Student: The target is a T9SS type A sorting domain-containing protein from the Bacteroidota/Chlorobiota group, with this sequence: MRICCGQNPSPLSIYPNPADDAITVRGMEPGTVYHVVDILGQVVRTLLPDTPELKFSLMDLPPGVYTLVSPQHRTQFIRR

The starting binder is this nanobody: EVQLVESGGGLVQAGGSLRLSCVASGIISSLTAMAWYRQPPGNERDWVATISGSSPHYADSVKGRFTVSRDNAKNTLYLQMNSLEPEDTATYYCWDILRQIWGQGTLVTVSS

Co-folded model of the target and the binder:
């Protein structure tokens, strides 16, 4: 179920943070679904990366705090 | 403090149907994203479906056969599984995406 103690997944790298119009994510697990959620818990993006690195646009998102989430990874970023 | 409990799993013949339920002990709002995952025997946990608001999303392997829904009055998430195949055999888990809370799982076995 959960990854056992002493074997943590590598953290995601997100830049820039804060971001303006786009963001790059490194360390994603290809074939794994990632969700971007807002502070209310609403999914605003669903990502299915083919590679460990993905760049995507933030231009249709309002400024605020967002969380990129999968079962193994969770990291926040700020959209300016 | 939200706890999730899945039920409805069991043994079913190929081509059959099951409906899984996931009951939350706390409040699940219509805005809270929830997901179903499954873990086939000897394999890693795979994404099945997600619902956020009224918007469902599905893995390609289950599109057209599975339907995720929720009943906010009952704090319950559902997975309707139709046209089941032996490859659907797995323990099914519900997951509260924002709170990062998993249920205990319910076993589905599909025999030919």
């Amino acid at each position: 179920m959960r990854i056992c103690c002493g074997q943590n997944p590598s953290p995601l790298s997100i830049y820039p943070n804060p971001a303006d119009d786009a963001i790059t994510v490194r360390g994603m697990e290809p074939g794994t679904v990632y969700h971007v959620v807002d502070i209310l818990g609403q999914v605003v993006r669903t990502l299915l990366p083919d590679t460990p690195e993905l760049k995507f646009s933030l231009m249709d998102l309002p400024p605020g705090v967002y969380t990129l989430v999968s079962p193994q990874h969770r990291t926040q970023f700020i959209r300016r | 403090e939200v706890q999730l409990v899945e039920s409805g799993g069991g043994l079913v013949q190929a081509g059959g149907s099951l409906r899984l339920s996931c009951v939350a002990s706390g409040i699940i709002s219509s805005l809270t994203a929830m997901a179903w995952y499954r873990q086939p025997p000897g394999n890693e946990r795979d994404w099945v479906a997600t619902i956020s608001g009224s918007s469902p999303h599905y893995a390609d392997s289950v599109k057209g056969r599975f339907t995720v829904s929720r009943d906010n009055a009952k704090n319950t998430l559902y997975l309707q599984m139709n046209s089941l195949e032996p490859e659907d055999t797995a323990t099914y888990y519900c997951w509260d995406i924002l709170r990062q809370i998993w249920g205990q799982g319910t076993l589905v076995t599909v025999s030919s």

How does it sit?

Tutor: Every structure and binding effect here is computed, not measured. Residues are numbered sequentially, without an antibody scheme.

In CDR1, Ala33 makes a backbone hydrogen bond with target Gly41. In CDR2, Thr50 touches and hydrogen-bonds to target His35, while Ser52 rests on target Val43 and bonds to its backbone. In CDR3, Trp95 covers the target's Val69, Ser70 and Pro71, Ile97 its His35 and Val69, and Leu98 its Gly41, while Gln100 hydrogen-bonds to its Arg74. From the framework, Tyr37 and Trp102 meet target Pro71, and Trp47 meets target Val33.

Student: What happens with glycine in place of Thr50 and glutamate in place of Ser52?

Tutor: Predicted binding is greatly reduced, and the model cannot place the binder reliably. Glycine removes the side chain that meets target His35, and glutamate puts a long, charged group beside target Val43. Either could be responsible.

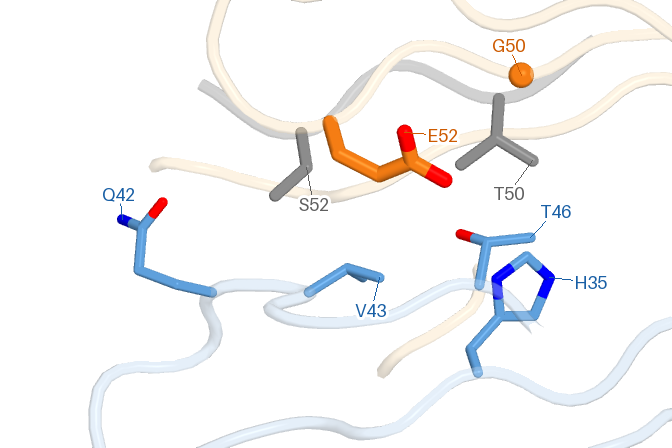
Glu52 and Gly50 near target His35, Gln42, Val43 and Thr46, with old side chains gray, new ones orange and target residues blue. Here and below, any dashes link polar atoms that lie close in one sampled model; the text follows the consensus of the predictions, so the two can differ.

Student: And isoleucine in place of both Leu31 and Thr50?

Tutor: This design scores below the start. Ile31 gains contact with target Gln42. Ile50 still touches target His35 but cannot hydrogen-bond to it, and Trp95 loses target Val69. The extra bulk at 50 may shift the fit, though the edits are not separated.

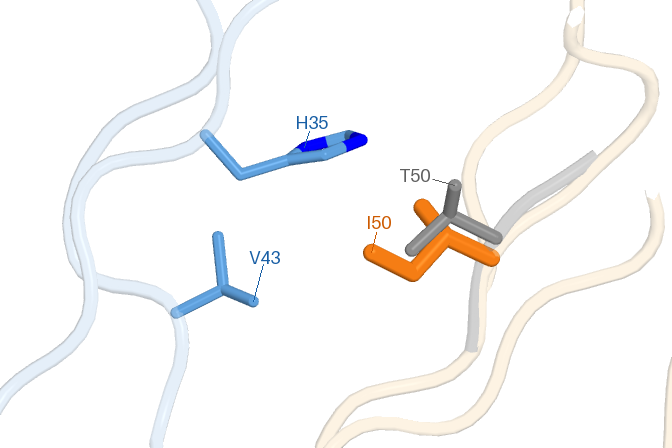
Isoleucine in place of Thr50, with target His35 and Val43.

Student: What about phenylalanine in place of Leu31?

Tutor: Predicted binding is essentially unchanged. Leucine only grazes the target's Leu40, Gly41 and Gln42, whereas the ring settles against Gln42. That added contact seems to be worth little.

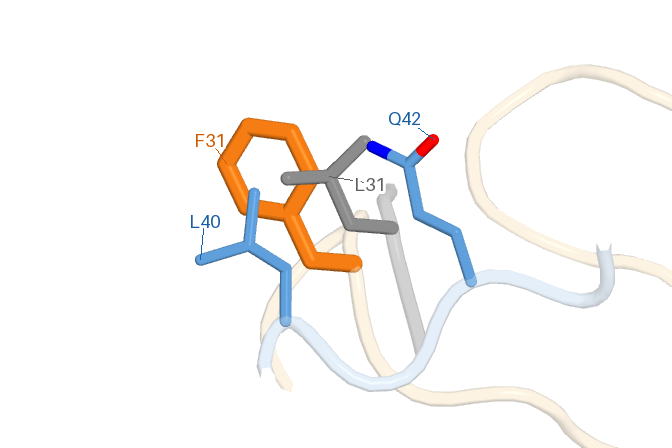
Phenylalanine in place of Leu31, with target Leu40 and Gln42.

Student: Suppose we have isoleucine in place of Leu31 and valine in place of Ala33.

Tutor: It scores about level with the start. Ile31 has no lasting contact, and Val33 leans on target Gly41 without the earlier backbone bond. Trp47, His57 and Leu98 pick up the target's His35, Val43 and Val37 respectively, while Ile97 loses that histidine. Since Ile31 is tolerated here, Ile50 looks the likelier cause of the earlier drop.

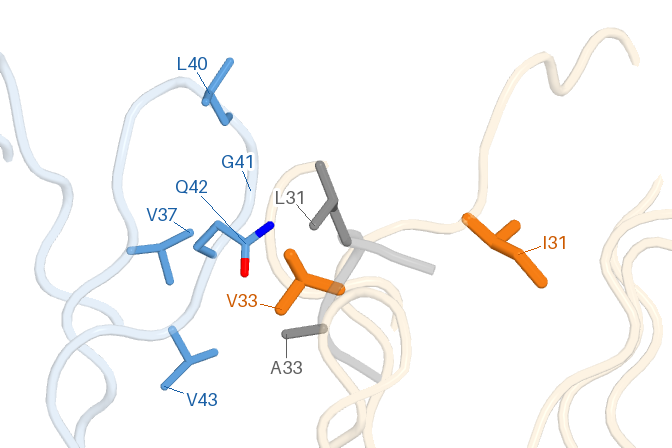
Val33 and Ile31, with target Val37, Leu40, Gly41, Gln42 and Val43.

Student: How about tyrosine in place of Ser52 and proline in place of Gln100?

Tutor: Predicted affinity decreases sharply, with no dependable binding arrangement. Tyrosine is far bulkier than the serine against target Val43, and proline lacks the amide side chain that bonds to target Arg74. This design cannot apportion the loss.

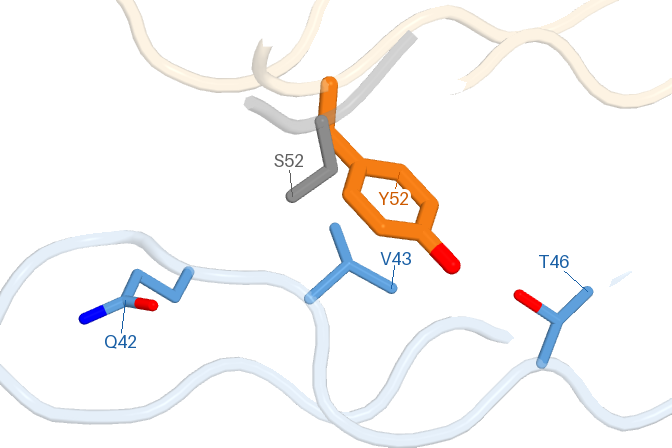
Tyrosine in place of Ser52, with target Gln42, Val43 and Thr46.

Student: What does aspartate in place of Thr32 do?

Tutor: It leaves predicted binding about the same. Both residues merely brush target Gly41, so the new charge probably has little to interact with.

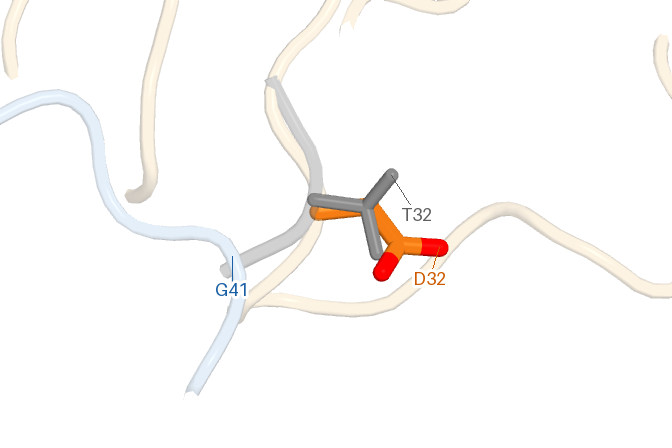
Aspartate in place of Thr32, with target Gly41.

Student: And asparagine in place of Ile97, with arginine in place of Leu98?

Tutor: The design scores far below the start, and its position on the target becomes uncertain. Ile97 lies on the target's His35 and Val69, and Leu98 on its Gly41. Polar and charged replacements are plausibly costly to bury there.

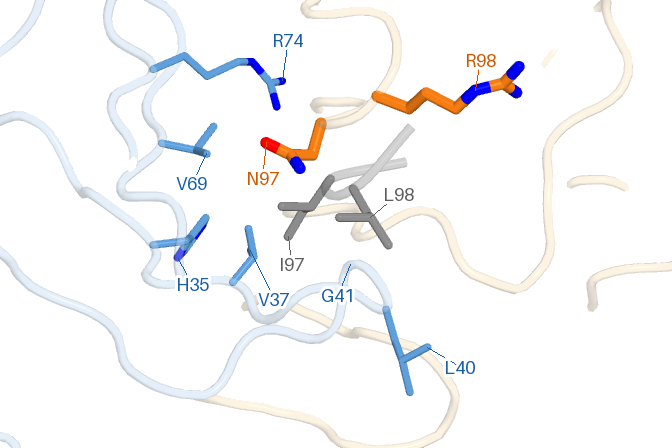
Asn97 and Arg98, with target His35, Val37, Leu40, Gly41, Val69 and Arg74.

Student: What about glycine in place of Ser55?

Tutor: Predicted binding is improved, making this the running best. Neither residue holds a contact with the target, but Ser54 now hydrogen-bonds to the backbone of target Val43, Ser52 reaches target Gln42, and Trp47 reaches target His35. Glycine allows backbone angles that serine disfavors, which may let CDR2 settle closer.

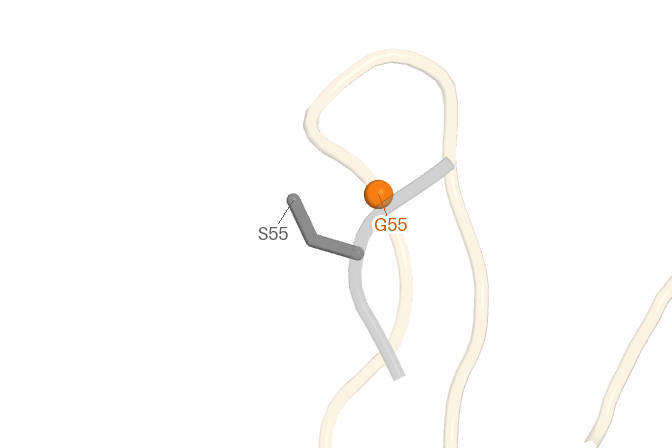
Glycine in place of Ser55, with no target residue near enough to draw.

Student: Keeping Gly55, what follows from alanine in place of Leu98?

Tutor: A large decrease in predicted affinity. In the running best, Leu98 presses against target Val37, whereas alanine only skims target Gly41. Trp47 also loses target His35, and Ser52 loses both target Gln42 and its bond to target Val43. Leucine's nonpolar reach apparently steadies much of the interface.

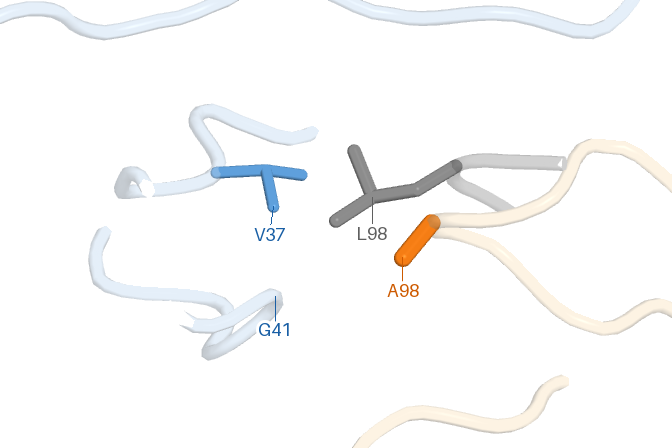
Alanine in place of Leu98, with target Val37 and Gly41.

Student: And aspartate in place of Ser54?

Tutor: That scores below the running best. The hydrogen bond to target Val43's backbone goes, as do Trp47's contact with target His35 and Ser52's with target Gln42, although Leu98 gains target Gly41. Serine's hydroxyl can donate a hydrogen bond and a carboxylate cannot, which may explain it.

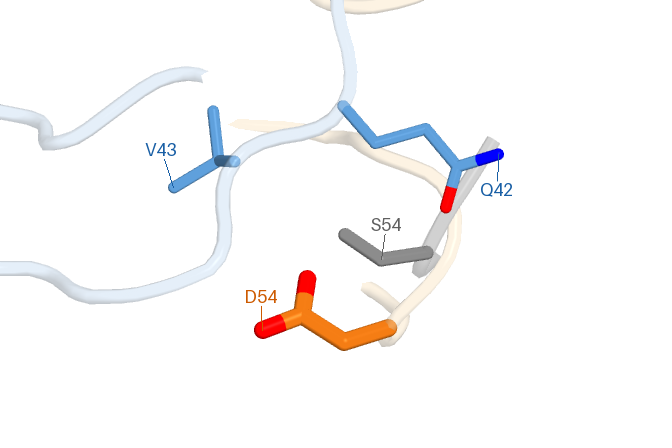
Aspartate in place of Ser54, with target Gln42 and Val43.

Student: What about valine in place of Thr50 and aspartate in place of His57?

Tutor: Predicted affinity increases, and both edits join Gly55 in the running best. Valine, about threonine's size, stays against target His35 without the hydrogen bond, so that bond appears dispensable. His57 grazes the target's Val43 and Thr46, and Asp57 only the latter. These contacts do not explain the gain, and neither edit can take sole credit.

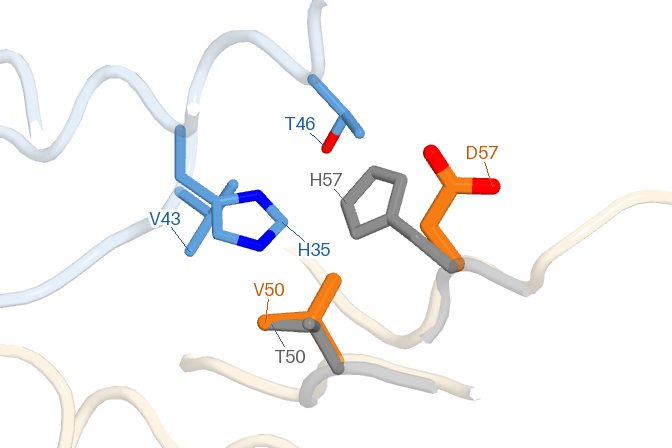
Val50 and Asp57, with target His35, Val43 and Thr46.

Student: Then glycine in place of Asp57 and tyrosine in place of Ile97?

Tutor: Predicted binding is much reduced. Gly57 loses the faint touch on target Thr46. Tyr97 keeps the target's His35 and Val69, bonds to that histidine and reaches target Val37, while Ala33 regains its backbone bond to target Gly41. However, Leu98 loses target Val37. The ring may displace it, though Gly57 could also contribute.

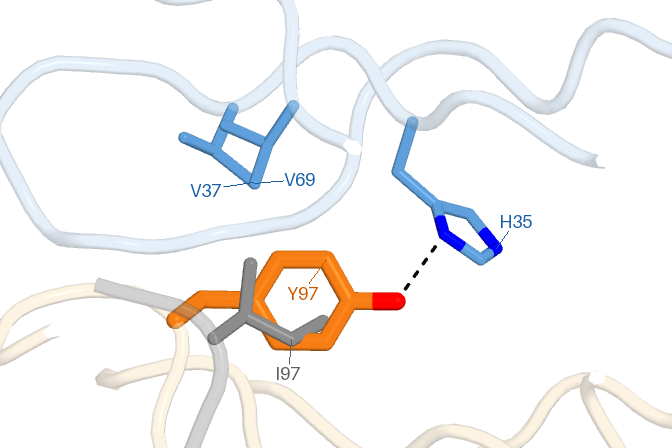
Tyrosine in place of Ile97, with target His35, Val37 and Val69.

Student: And valine in place of Ile97?

Tutor: This scores above the running best and replaces it. Valine keeps the target's His35 and Val69. Leu98 now reaches target Thr67, while Gln100 meets target Val69 and bonds to the backbone of target His73. Being one carbon smaller may let the rest of CDR3 draw in.

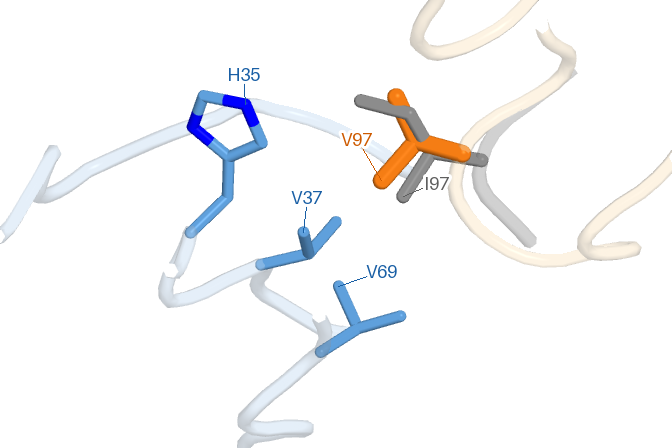
Valine in place of Ile97, with target His35, Val37 and Val69.

Student: With Val97 carried forward, what does tyrosine in place of Ser52 do alone?

Tutor: Predicted affinity decreases steeply, and no convincing complex emerges. Serine nestles against the target's Gln42 and Val43, bonding to the latter's backbone. An aromatic ring probably cannot fit there.

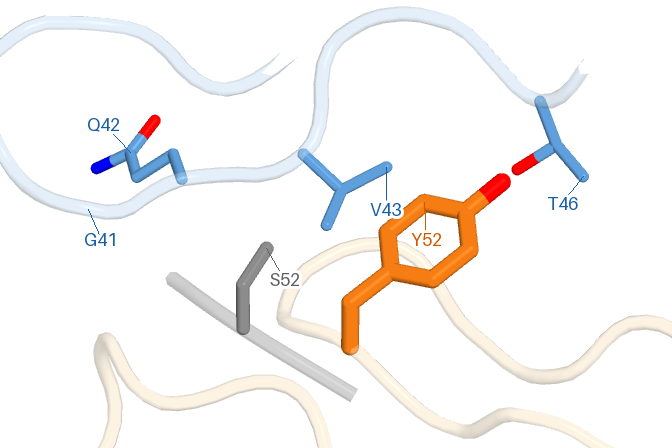
Tyrosine in place of Ser52, with target Gly41, Gln42, Val43 and Thr46.

Student: What about glutamate in place of Trp95 and serine in place of Val97?

Tutor: It scores far below the running best, without a trustworthy placement. Trp95 covers the target's Ser70 and Pro71, and Val97 its His35 and Val69. Both edits strip away nonpolar surface, a likely cause, but their shares are unknown.

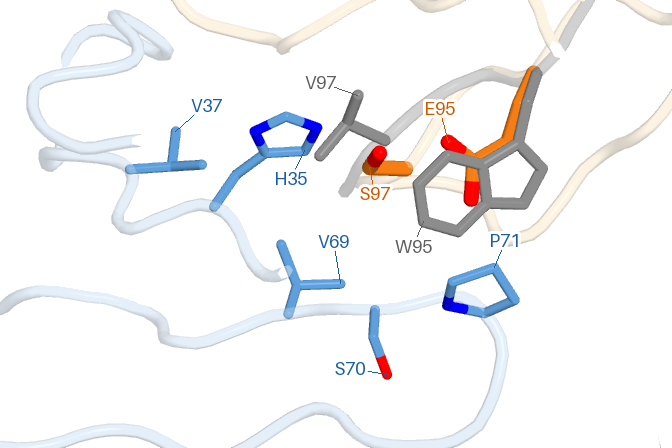
Ser97 and Glu95 laid onto the earlier design's pose, with target His35, Val37, Val69, Ser70 and Pro71.

Student: And leucine in place of Ser52, with glutamine in place of Ser54?

Tutor: Predicted binding is strongly reduced. Leu52 still touches target Val43 but loses target Gln42, Gln54 has no stable contact, and neither bonds to the target's backbone. Thr32 gains a bond to the backbone of target Gly41, which evidently does not compensate.

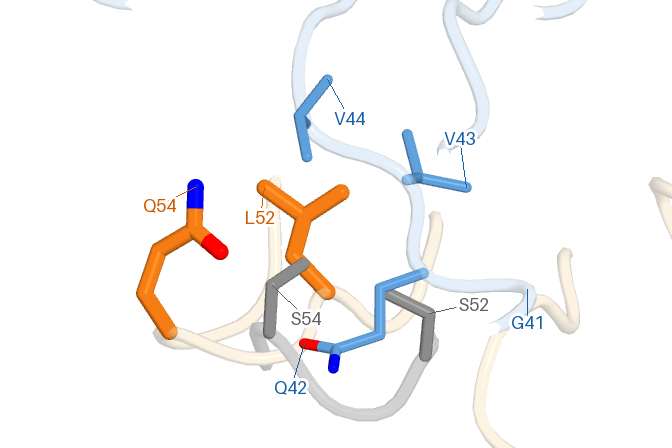
Leu52 and Gln54, with target Gly41, Gln42, Val43 and Val44.

Student: How about serine in place of Ala33 and phenylalanine in place of Ser52?

Tutor: Predicted affinity decreases greatly, and the model finds no clear way to seat the binder. Ala33 has only glancing contact with the target's Gly41 and Val43. Given tyrosine's result, the ring at 52 is the stronger suspect, though Ser33 is not tested alone.

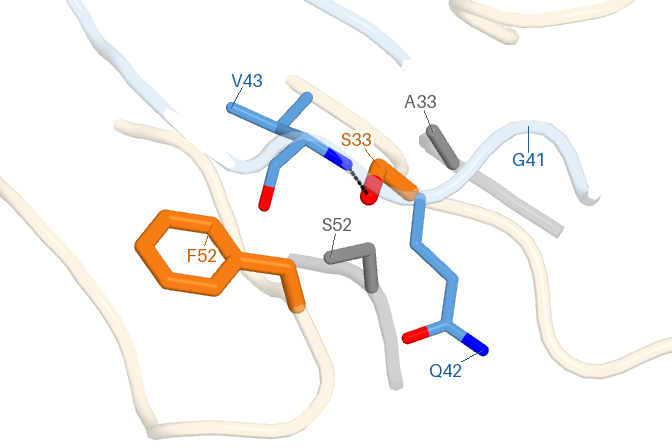
Phe52 and Ser33, with target Gly41, Gln42 and Val43.

Student: And threonine in place of Ser52?

Tutor: This too scores far below the running best, with its placement unresolved. Threonine keeps a hydroxyl and adds just a methyl group. That suggests the space beside the target's Gln42 and Val43 is too tight even for a small branch.

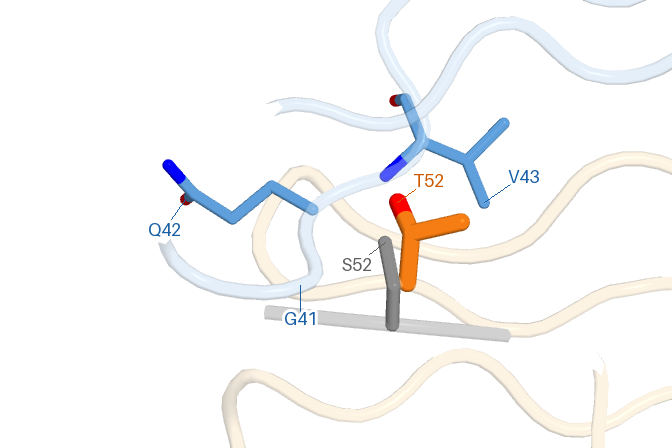
Thr52 laid onto the earlier design's pose, with target Gly41, Gln42 and Val43.

Student: Which design is best overall?

Tutor: The one carrying Val50, Gly55, Asp57 and Val97. It scores far above the start, and its interface is predicted with confidence. Its sequence is: EVQLVESGGGLVQAGGSLRLSCVASGIISSLTAMAWYRQPPGNERDWVAVISGSGPDYADSVKGRFTVSRDNAKNTLYLQMNSLEPEDTATYYCWDVLRQIWGQGTLVTVSS

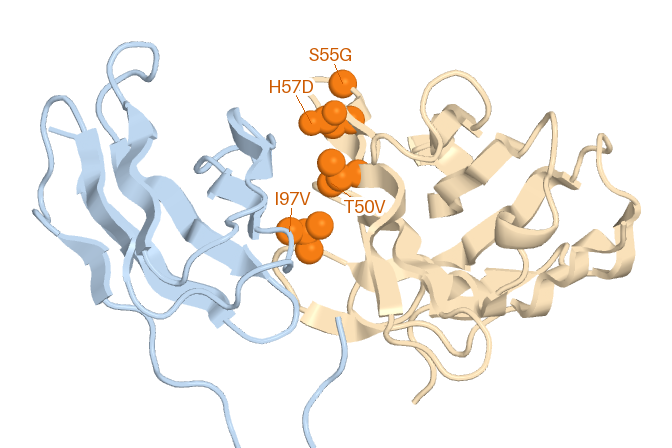
The whole final complex, target pale blue and binder pale orange, with side chains that differ from the start as orange spheres.

Student: What does this target want from a binder?

Tutor: The predictions favor nonpolar cover for the target's His35, Val37 and Val69: compact valine at binder position 97, the longer leucine at 98, and valine at 50, though that comes paired with Asp57. They also favor serines at 52 and 54, bonding to the backbone of target Val43, with glycine at 55.

The binder's Tyr37, Trp95 and Trp102 gather around target Pro71, and Trp47 spans the target's Val33, His35 and Thr46. Gln100 meets the target's Val69 and Arg74 and bonds to the backbone of its Ser70 and His73. None of these is edited alone, so their individual worth is less certain.

Binder positions 31 and 32 tolerate the edits tried. The predictions argue against anything larger than serine at 52, aspartate at 54 and shortening Leu98. From paired edits, they also caution against polar residues at 95, 97 and 98, and extra bulk at 50 or 97, even when it adds contacts.